# Editing a minibinder against a bacterial HTH-type transcriptional regulator

## The starting pose

The starting design, a 94-residue helical minibinder, lay with its first two helices against the target, a bacterial HTH-type transcriptional regulator or one domain of it.

Target: MSNSSRRAAAARLLKSAALFAALGDGTRLEIVAKLADGSQQSITQLTAGADVTRQAITKHLHVLETAGIVQSTKRGRETLFALQPRSLEEAQRALAAIAVQWDAALGRLKTFVEE

Starting design: SNAAKALVRAIFAEYARKGAKLFKELLRSGSIKNPKAFRKRLRGMFIKMAKSTAAELGVDPFEDNILDNALDFLDDLLDEVEDEVERERRRRSQ

Predicted complex (target, then binder):
């Protein structure tokens, strides 16, 4: 993998840094877990059983939405939130791309040892 | 930033796991004559890659013990591999 390809992979991963930061909070991870089955849920539903206020849940949802982890849609008078899986998939692909050079180095070490 | 540092720690952990996986495969197959020498080479490769990765992400790997903790994790994984494979060999020789 060339230096320019590695720099492109690093740039894509840095764009994903906000996503990793957004997932670095216990309450936000609980919200993601509640949405993991593909359901759409209101703020009221997401607040149910949470240790924090509805206002805090709303604030966390805005962080997740800004990071591209969730998206909102309107259904009648309610706003429903669901996971946006493309952002998580992009982060996973970026991690895989940055690891390509390490995989190649390990492959060369394996070949050296097995000769 | 704290987010970039967290990302770098996650990447280093993944590098360590991949290195340990290769060590296990080669140790099980009998391809490694000198495990101590293999670990020294793997460790050097890990340090070089870790520094390069941190630089690309704008992170100083010497801050907050980031590199040192990753090396400790690598060493712990490699120790676990040696213990596991040694136990397997003793069972087969009985």
């Amino acid at each position: 993998m060339s230096n320019s390809s590695r720099r492109a992979a690093a740039a894509r991963l840095l764009k994903s840094a906000a996503l990793f930061a957004a997932l670095g909070d216990g309450t936000r991870l609980e919200i993601v877990a509640k949405l993991a089955d593909g359901s759409q849920q209101s703020i009221t539903q997401l607040t149910a059983g949470a240790d924090v206020t509805r206002q805090a849940i709303t604030k966390h949802l805005h962080v997740l939405e800004t990071a591209g982890i969730v998206q909102s849609t309107k259904r009648g008078r309610e706003t429903l939130f669901a996971l946006q899986p493309r952002s998580l998939e992009e982060a996973q692909r970026a991690l895989a791309a940055i690891a390509v050079q390490w995989d190649a180095a390990l492959g060369r070490l394996k070949t050296f040892v097995e000769e | 930033s704290n987010a970039a540092k967290a990302l770098v720690r996650a990447i280093f952990a993944e590098y360590a796991r991949k290195g340990a996986k290769l060590f296990k495969e080669l140790l099980r197959s009998g391809s490694i004559k000198n495990p101590k020498a293999f670990r020294k080479r793997l460790r050097g490769m890990f340090i070089k890659m870790a520094k390069s990765t941190a630089a690309e992400l704008g992170v100083d790997p010497f801050e907050d013990n980031i590199l040192d903790n990753a090396l400790d994790f690598l060493d712990d994984l490699l120790d676990e591999v040696e213990d596991e494979v040694e136990r397997e060999r003793r069972r087969r020789s009985q």

The binder's Tyr15, Lys18, Leu42, Met45, Phe46 and Met49 gathered around target Trp102. On one side, binder Leu22, Leu26 and Phe38 covered the target helix from Leu106 to Glu114. On the other, binder Leu7 met target Leu13 and Phe20.

All structures and effects on binding here were computed, and none was measured. A script chose each round's edits and applied them to the parent, the best design so far. Edited positions always belong to the binder.

## Around target Trp102 and its flanks

Round 1 put tryptophan in place of Ala3, aspartate in place of Gly19 and tyrosine in place of Arg41. Ala3 had grazed target Ala17, Gly19 had grazed target Trp102 and Leu106, and Arg41 had rested on target Leu109 and Phe112. The edits seemed to hurt predicted binding badly. No reliable pose emerged, though a charge beside greasy target residues may have contributed.

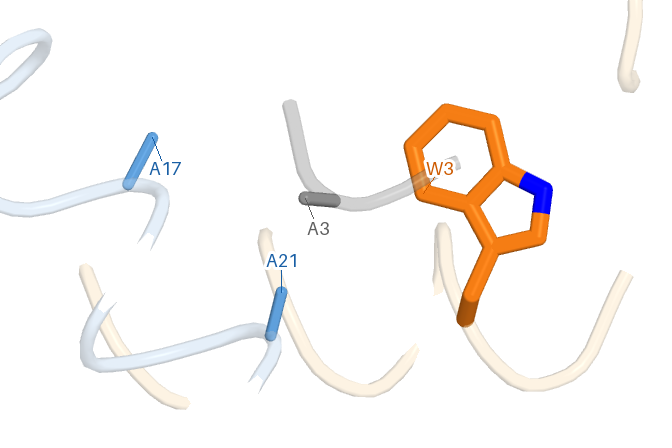
Tryptophan (orange) in place of Ala3 (gray), laid onto the parent's pose, with target Ala17 and Ala21 (blue). Dashes in these pictures mark polar contacts in a single prediction; a bond that most other predictions lack is treated as absent in the text.

Round 2 put glutamate in place of Tyr15, asparagine in place of Glu25 and isoleucine in place of Glu56. Tyr15 had touched target Ala99 and Trp102, Glu25 had brushed target Lys110, and Glu56 had formed a salt bridge with target Arg6. The binder came out about as sticky in the model, and the parent stayed. Ile56 found target Leu13 and Ile98 and made backbone hydrogen bonds to Ser16 and Ala17. Glu15 still touched target Trp102 but sat near the like-charged Asp103, perhaps offsetting that packing.

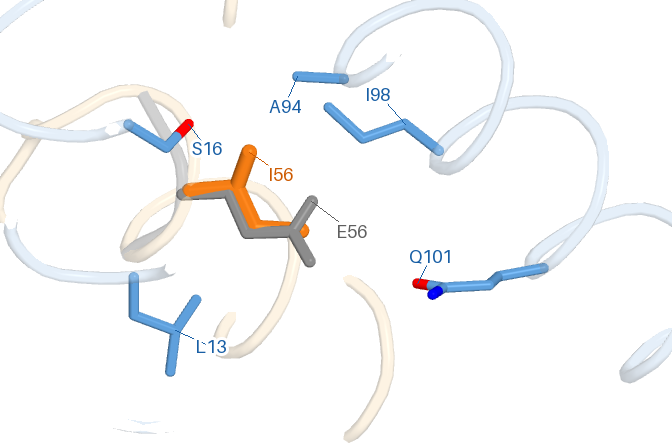
Isoleucine in place of Glu56, with the parent laid onto the new pose, near target Leu13, Ser16 and Ile98.

Round 3 put isoleucine in place of both Tyr15, whose backbone had hydrogen-bonded to target Trp102, and Leu22, which had lain against target Leu106, Leu109 and Lys110. The computed verdict was a large loss. The pose became uncertain. Isoleucine branches close to the backbone and may have fitted either site poorly.

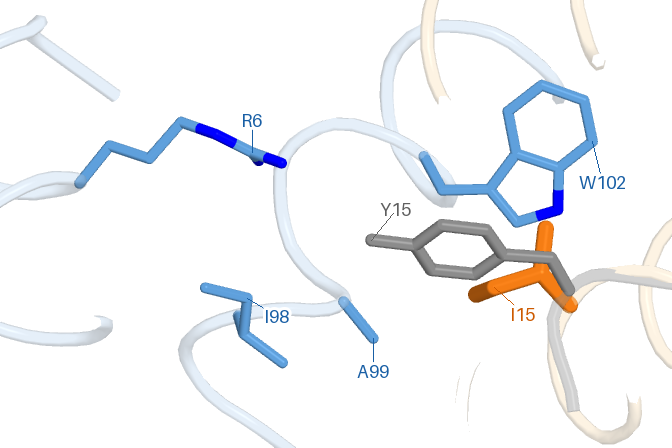
Isoleucine in place of Tyr15, laid onto the parent's pose, near target Ala99 and Trp102.

Round 4 put asparagine in place of Phe46, isoleucine in place of Met49 and serine in place of Leu57. Phe46 had touched target Trp102, Met49 target Gln101 and Trp102, and Leu57 target Leu14. Predicted binding appeared to suffer. Asn46 and Ile49 still reached target Trp102, but Ser57 held nothing steadily, suggesting a cost in hydrophobic cover.

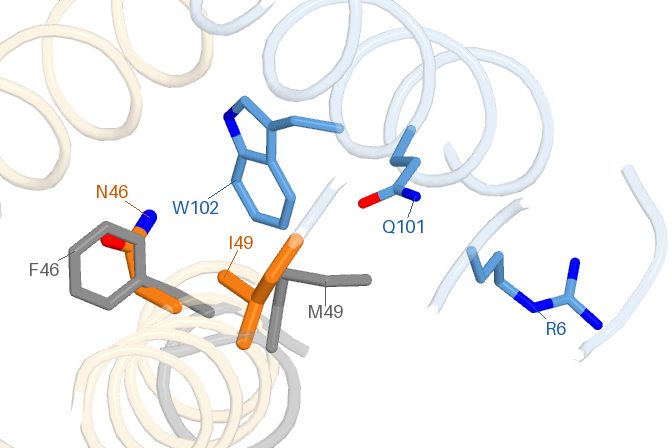
Isoleucine in place of Met49 and asparagine in place of Phe46, near target Gln101 and Trp102.

Round 5 put leucine in place of Ile11, isoleucine in place of Met45 and valine in place of Met49. Ile11 had met target Leu95, Met45 had spanned target Trp102, Ala105 and Leu109, and Met49 had met target Gln101 and Trp102. The modelled binder grew less sticky. Leu11 added target Leu13 and Ile98, and Val49 kept its partners, but Ile45 retained only target Trp102. Methionine's flexible reach probably mattered there.

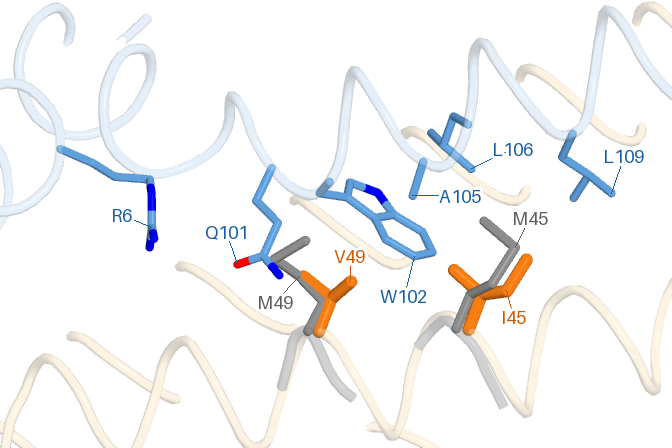
Isoleucine in place of Met45 and valine in place of Met49, near target Trp102, Ala105 and Leu109.

Round 6 put leucine in place of Tyr15, phenylalanine in place of Ser31 and glutamine in place of Thr53. Tyr15 had sat on target Ala99 and Trp102, the loop residue Ser31 had skimmed target Val113 and Glu114, and Thr53 had hydrogen-bonded to target Arg6. The prediction was a heavy loss. With no trustworthy pose, contacts could not explain it, although this echoed round 3's aliphatic residue at position 15.

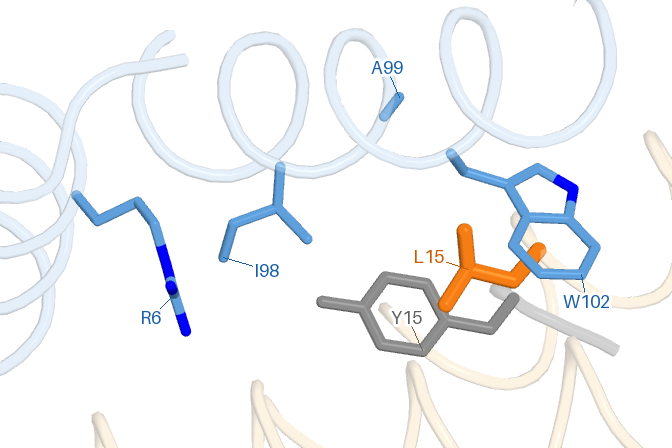
Leucine in place of Tyr15, near target Ile98, Ala99 and Trp102.

Round 7 put histidine in place of Leu42, which had touched target Trp102 and Leu109, and arginine in place of Thr53, a partner of target Arg6. The pair seemed to weaken predicted binding. His42 kept both contacts, while Arg53 reached target Ile98 and hydrogen-bonded to Gln101. Burying a polar ring between hydrophobic residues may have outweighed those additions.

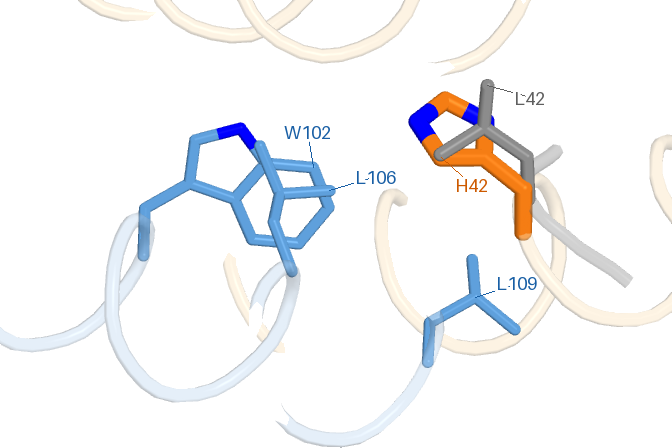
Histidine in place of Leu42, near target Trp102, Leu106 and Leu109.

## The Phe20 and Leu109 ends of the target site

Round 8 put glutamine in place of Phe38, isoleucine in place of Phe46 and methionine in place of Leu57. These had touched, respectively, target Leu109 and Val113, target Trp102, and target Leu14. Modelled stickiness hardly changed, and the parent was retained. Met57 reached target Phe20, Leu95 and Ile98, while binder Gln38 and Met45 lost target Leu109. The two ends may have balanced out.

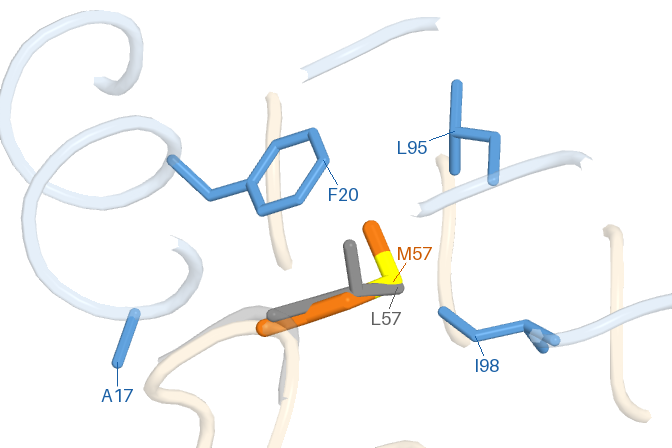
Methionine in place of Leu57, with the parent laid onto the new pose, near target Phe20, Leu95 and Ile98.

Round 9 put glutamate in place of Leu22 and valine in place of both Leu42 and Thr53. Both leucines had packed against target Leu109, and Thr53 had bonded to target Arg6. The computed result was a steep loss. No dependable pose formed, plausibly because one leucine became charged and the other shrank over a hydrophobic surface.

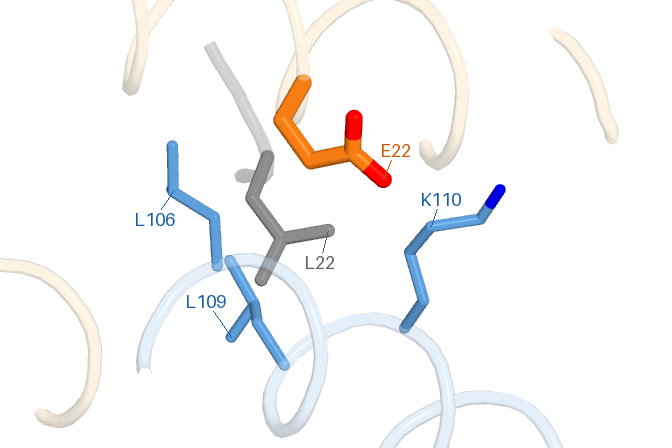
Glutamate in place of Leu22, near target Leu106, Leu109 and Lys110.

Round 10 put valine in place of Ala3, asparagine in place of Ala4 and valine in place of Glu56. Ala3 had grazed target Ala17, Ala4 had no steady partner, and Glu56 had paired with target Arg6. The edits seemed to help predicted binding, and this design became the parent. Val3 settled on the target loop at Gly24 and Asp25, and Asn4 hydrogen-bonded to the backbone of target Phe20. Val56 covered target Leu13 and Ile98, its backbone bonding to Ser16. Together they probably anchored this end better.

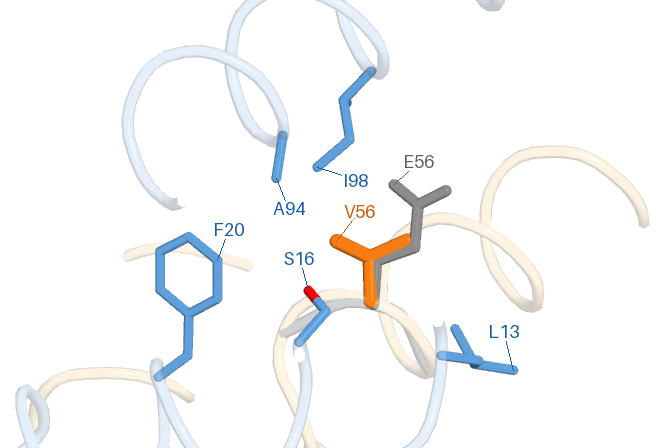
Valine in place of Glu56, with the parent laid onto the new pose, near target Leu13, Ser16 and Ile98.

## Trp102 and the center of the target site

Round 11 put glutamine in place of Tyr15, which now touched only target Trp102, and isoleucine in place of Leu57, now against target Phe20 and Ile98. The binder became stickier in the model, and both edits were carried forward. Gln15 packed on target Trp102 and hydrogen-bonded to it through the backbone, while Ile57 kept target Phe20. Unlike glutamate, glutamine brought no charge to repel target Asp103, which may have helped.

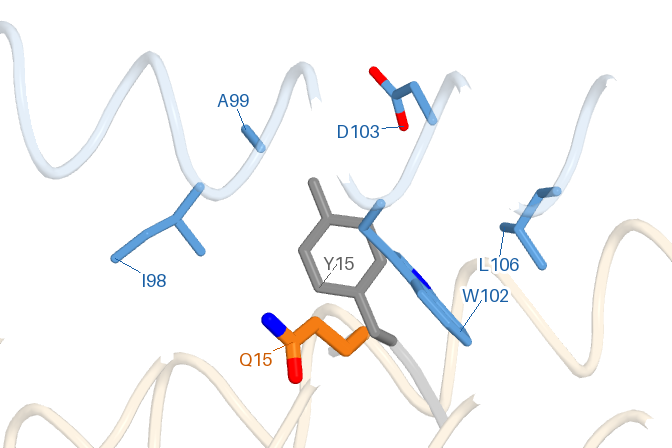
Glutamine in place of Tyr15, near target Trp102 and Asp103.

Round 12 put glycine in place of Asn4, tyrosine in place of Ser31 and phenylalanine in place of Met45. Asn4 had held target Phe20, Ser31 had skimmed target Val113 and Glu114, and Met45 had spanned target Trp102, Ala105, Leu106 and Leu109. The computed verdict was a large loss. Tyr31 met target Glu114, but Gly4 lost its hold, Phe45 kept only target Leu109, and binder Gln15 lost its hydrogen bond. A rigid ring apparently could not follow methionine's path.

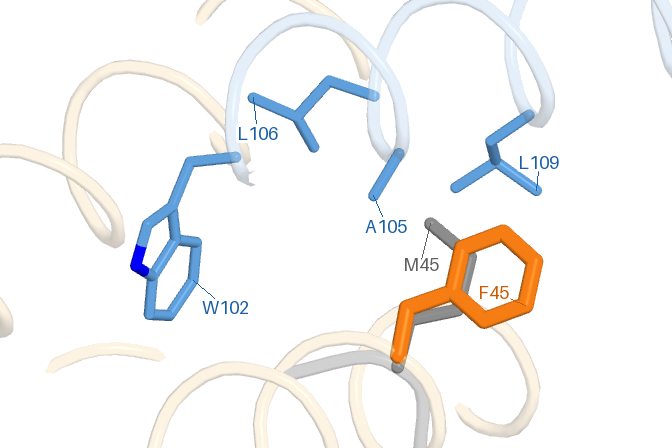
Phenylalanine in place of Met45, near target Trp102, Ala105, Leu106 and Leu109.

Round 13 put glutamate in place of Ala10, serine in place of Met49 and asparagine in place of Ser93. Only Met49 had steady partners, target Ile98, Gln101 and Trp102. Predicted binding appeared to benefit, and this became the parent. Ser49 touched only target Trp102, and the other new residues made no steady contact, so the contacts left the gain unexplained.

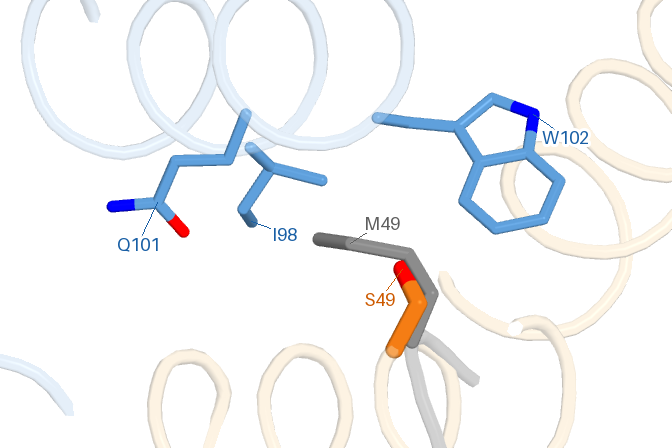
Serine in place of Met49, near target Ile98, Gln101 and Trp102.

## Target Ile98, Phe20 and Val113

Round 14 put valine in place of both Phe38 and Thr53, and lysine in place of Val56. Phe38 had covered target Leu109 and Val113, while Thr53 and Val56 had rested on target Ile98. The modelled binder was less sticky. Val53 and Lys56 kept target Ile98, and Lys56 added hydrogen bonds to target Ala17 and Gln101. Val38 lost target Leu109, but so had glutamine in the neutral round 8, so charge beside target Ile98 may have shared the blame.

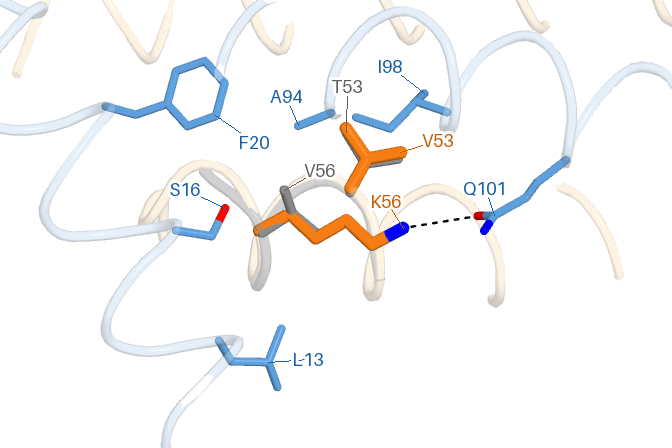
Lysine in place of Val56 and valine in place of Thr53, near target Ser16, Ile98 and Gln101.

Round 15 put proline in place of Val3, tyrosine in place of Phe46 and serine in place of Ile57. These had touched, respectively, target Gly24 and Asp25, target Trp102, and target Phe20. The prediction was a severe loss. Pro3 added target Leu29 and Tyr46 kept its partner, but binder Ser1 lost a hydrogen bond to target Gly24. Ser57 only brushed target Phe20, probably leaving that ring poorly covered.

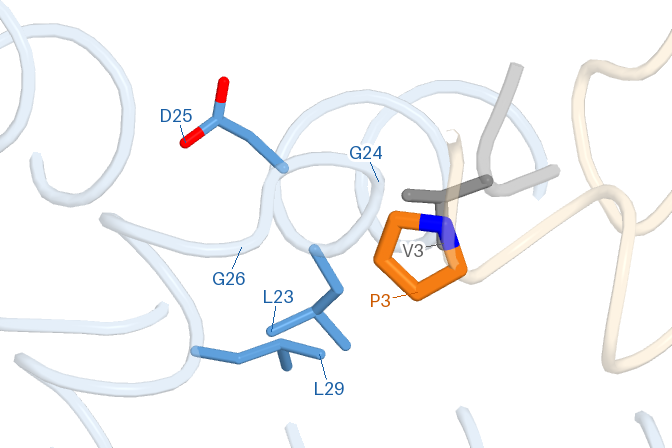
Proline in place of Val3, near target Gly24, Asp25 and Leu29.

Round 16 put glutamate in place of Leu7, lysine in place of Glu25 and alanine in place of Phe38. Leu7 had packed on target Phe20, Glu25 had formed a salt bridge with target Lys110, and Phe38 had covered target Leu109 and Val113. The edits seemed to hurt predicted binding. Glu7 and Ala38 made only glancing contact and the salt bridge vanished, likely loosening both ends.

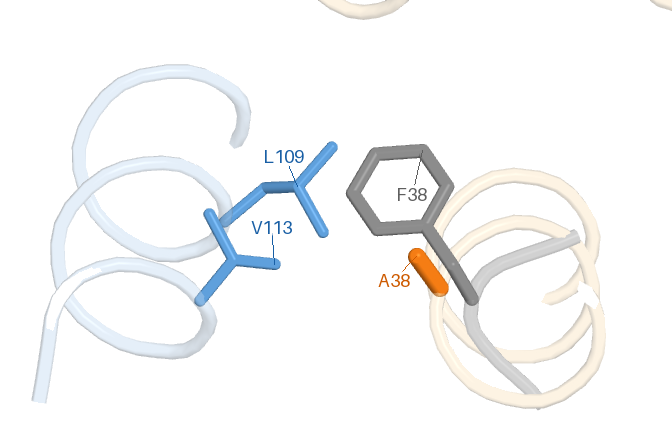
Alanine in place of Phe38, near target Leu109 and Val113.

Round 17 put tyrosine in place of Arg41, which had touched target Leu109, and alanine in place of Ile57, which had touched target Phe20. The binder became far less sticky in the model. Tyr41 kept its contact, but Ala57 scarcely reached target Phe20, and binder Leu42, Thr53 and Val56 each lost an interaction. Too little bulk at position 57 was a plausible cause, though Tyr41 had also appeared in round 1's loss.

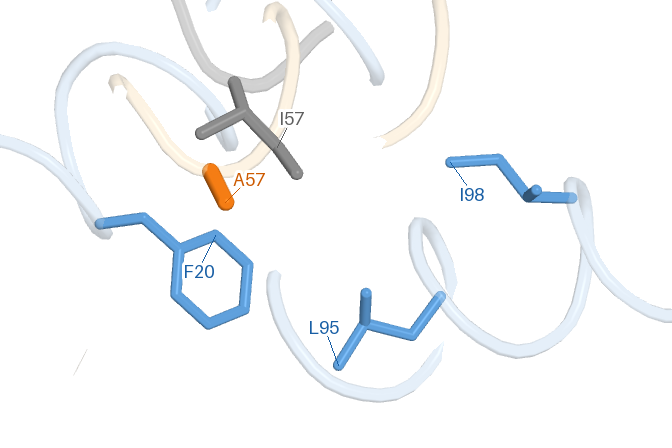
Alanine in place of Ile57, near target Phe20, Leu95 and Ile98.

## What the target wants

The best design came from round 13 and carried the edits of rounds 10, 11 and 13. It had a confidently modelled interface and far better predicted binding than the start.

Final design: SNVNKALVREIFAEQARKGAKLFKELLRSGSIKNPKAFRKRLRGMFIKSAKSTAAVIGVDPFEDNILDNALDFLDDLLDEVEDEVERERRRRNQ

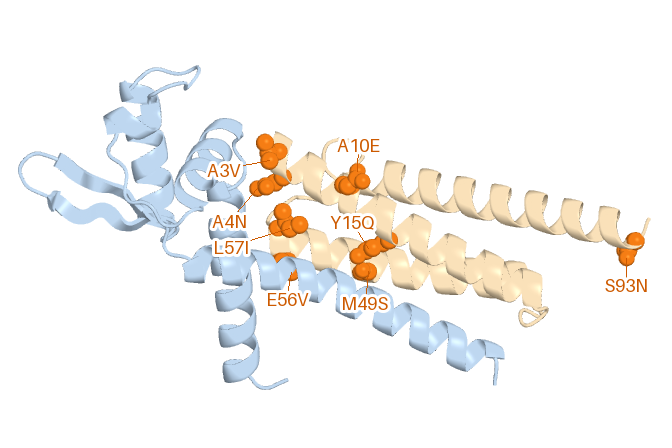
The final complex, with the target pale blue, the binder pale orange and side chains that differ from the start as orange spheres.

Because edits came in groups, these preferences are inferences. The predictions favor hydrophobic cover along target Trp102 to Val113, supplied by binder Leu22, Leu26, Phe38, Leu42, Phe46 and a flexible Met45. Beside target Trp102, they favor neutral, polar glutamine at binder position 15 and accept a small serine at 49. Binder Lys18 and Glu25 supply salt bridges to target Asp103 and Lys110.

At the other end, the predictions favor binder Leu7 and a sizable hydrophobe such as Ile57 against target Phe20, with Thr53 and Val56 on target Ile98. Binder Val3 suits the target loop, and Asn4 offers a hydrogen bond to the backbone of target Phe20.

They argue against serine or alanine at binder position 57, leucine or isoleucine at 15, branched or aromatic replacements at 45, tyrosine at 41, and charged or polar groups at 7, 22 and 42. Extra contacts alone did not guarantee better predicted binding.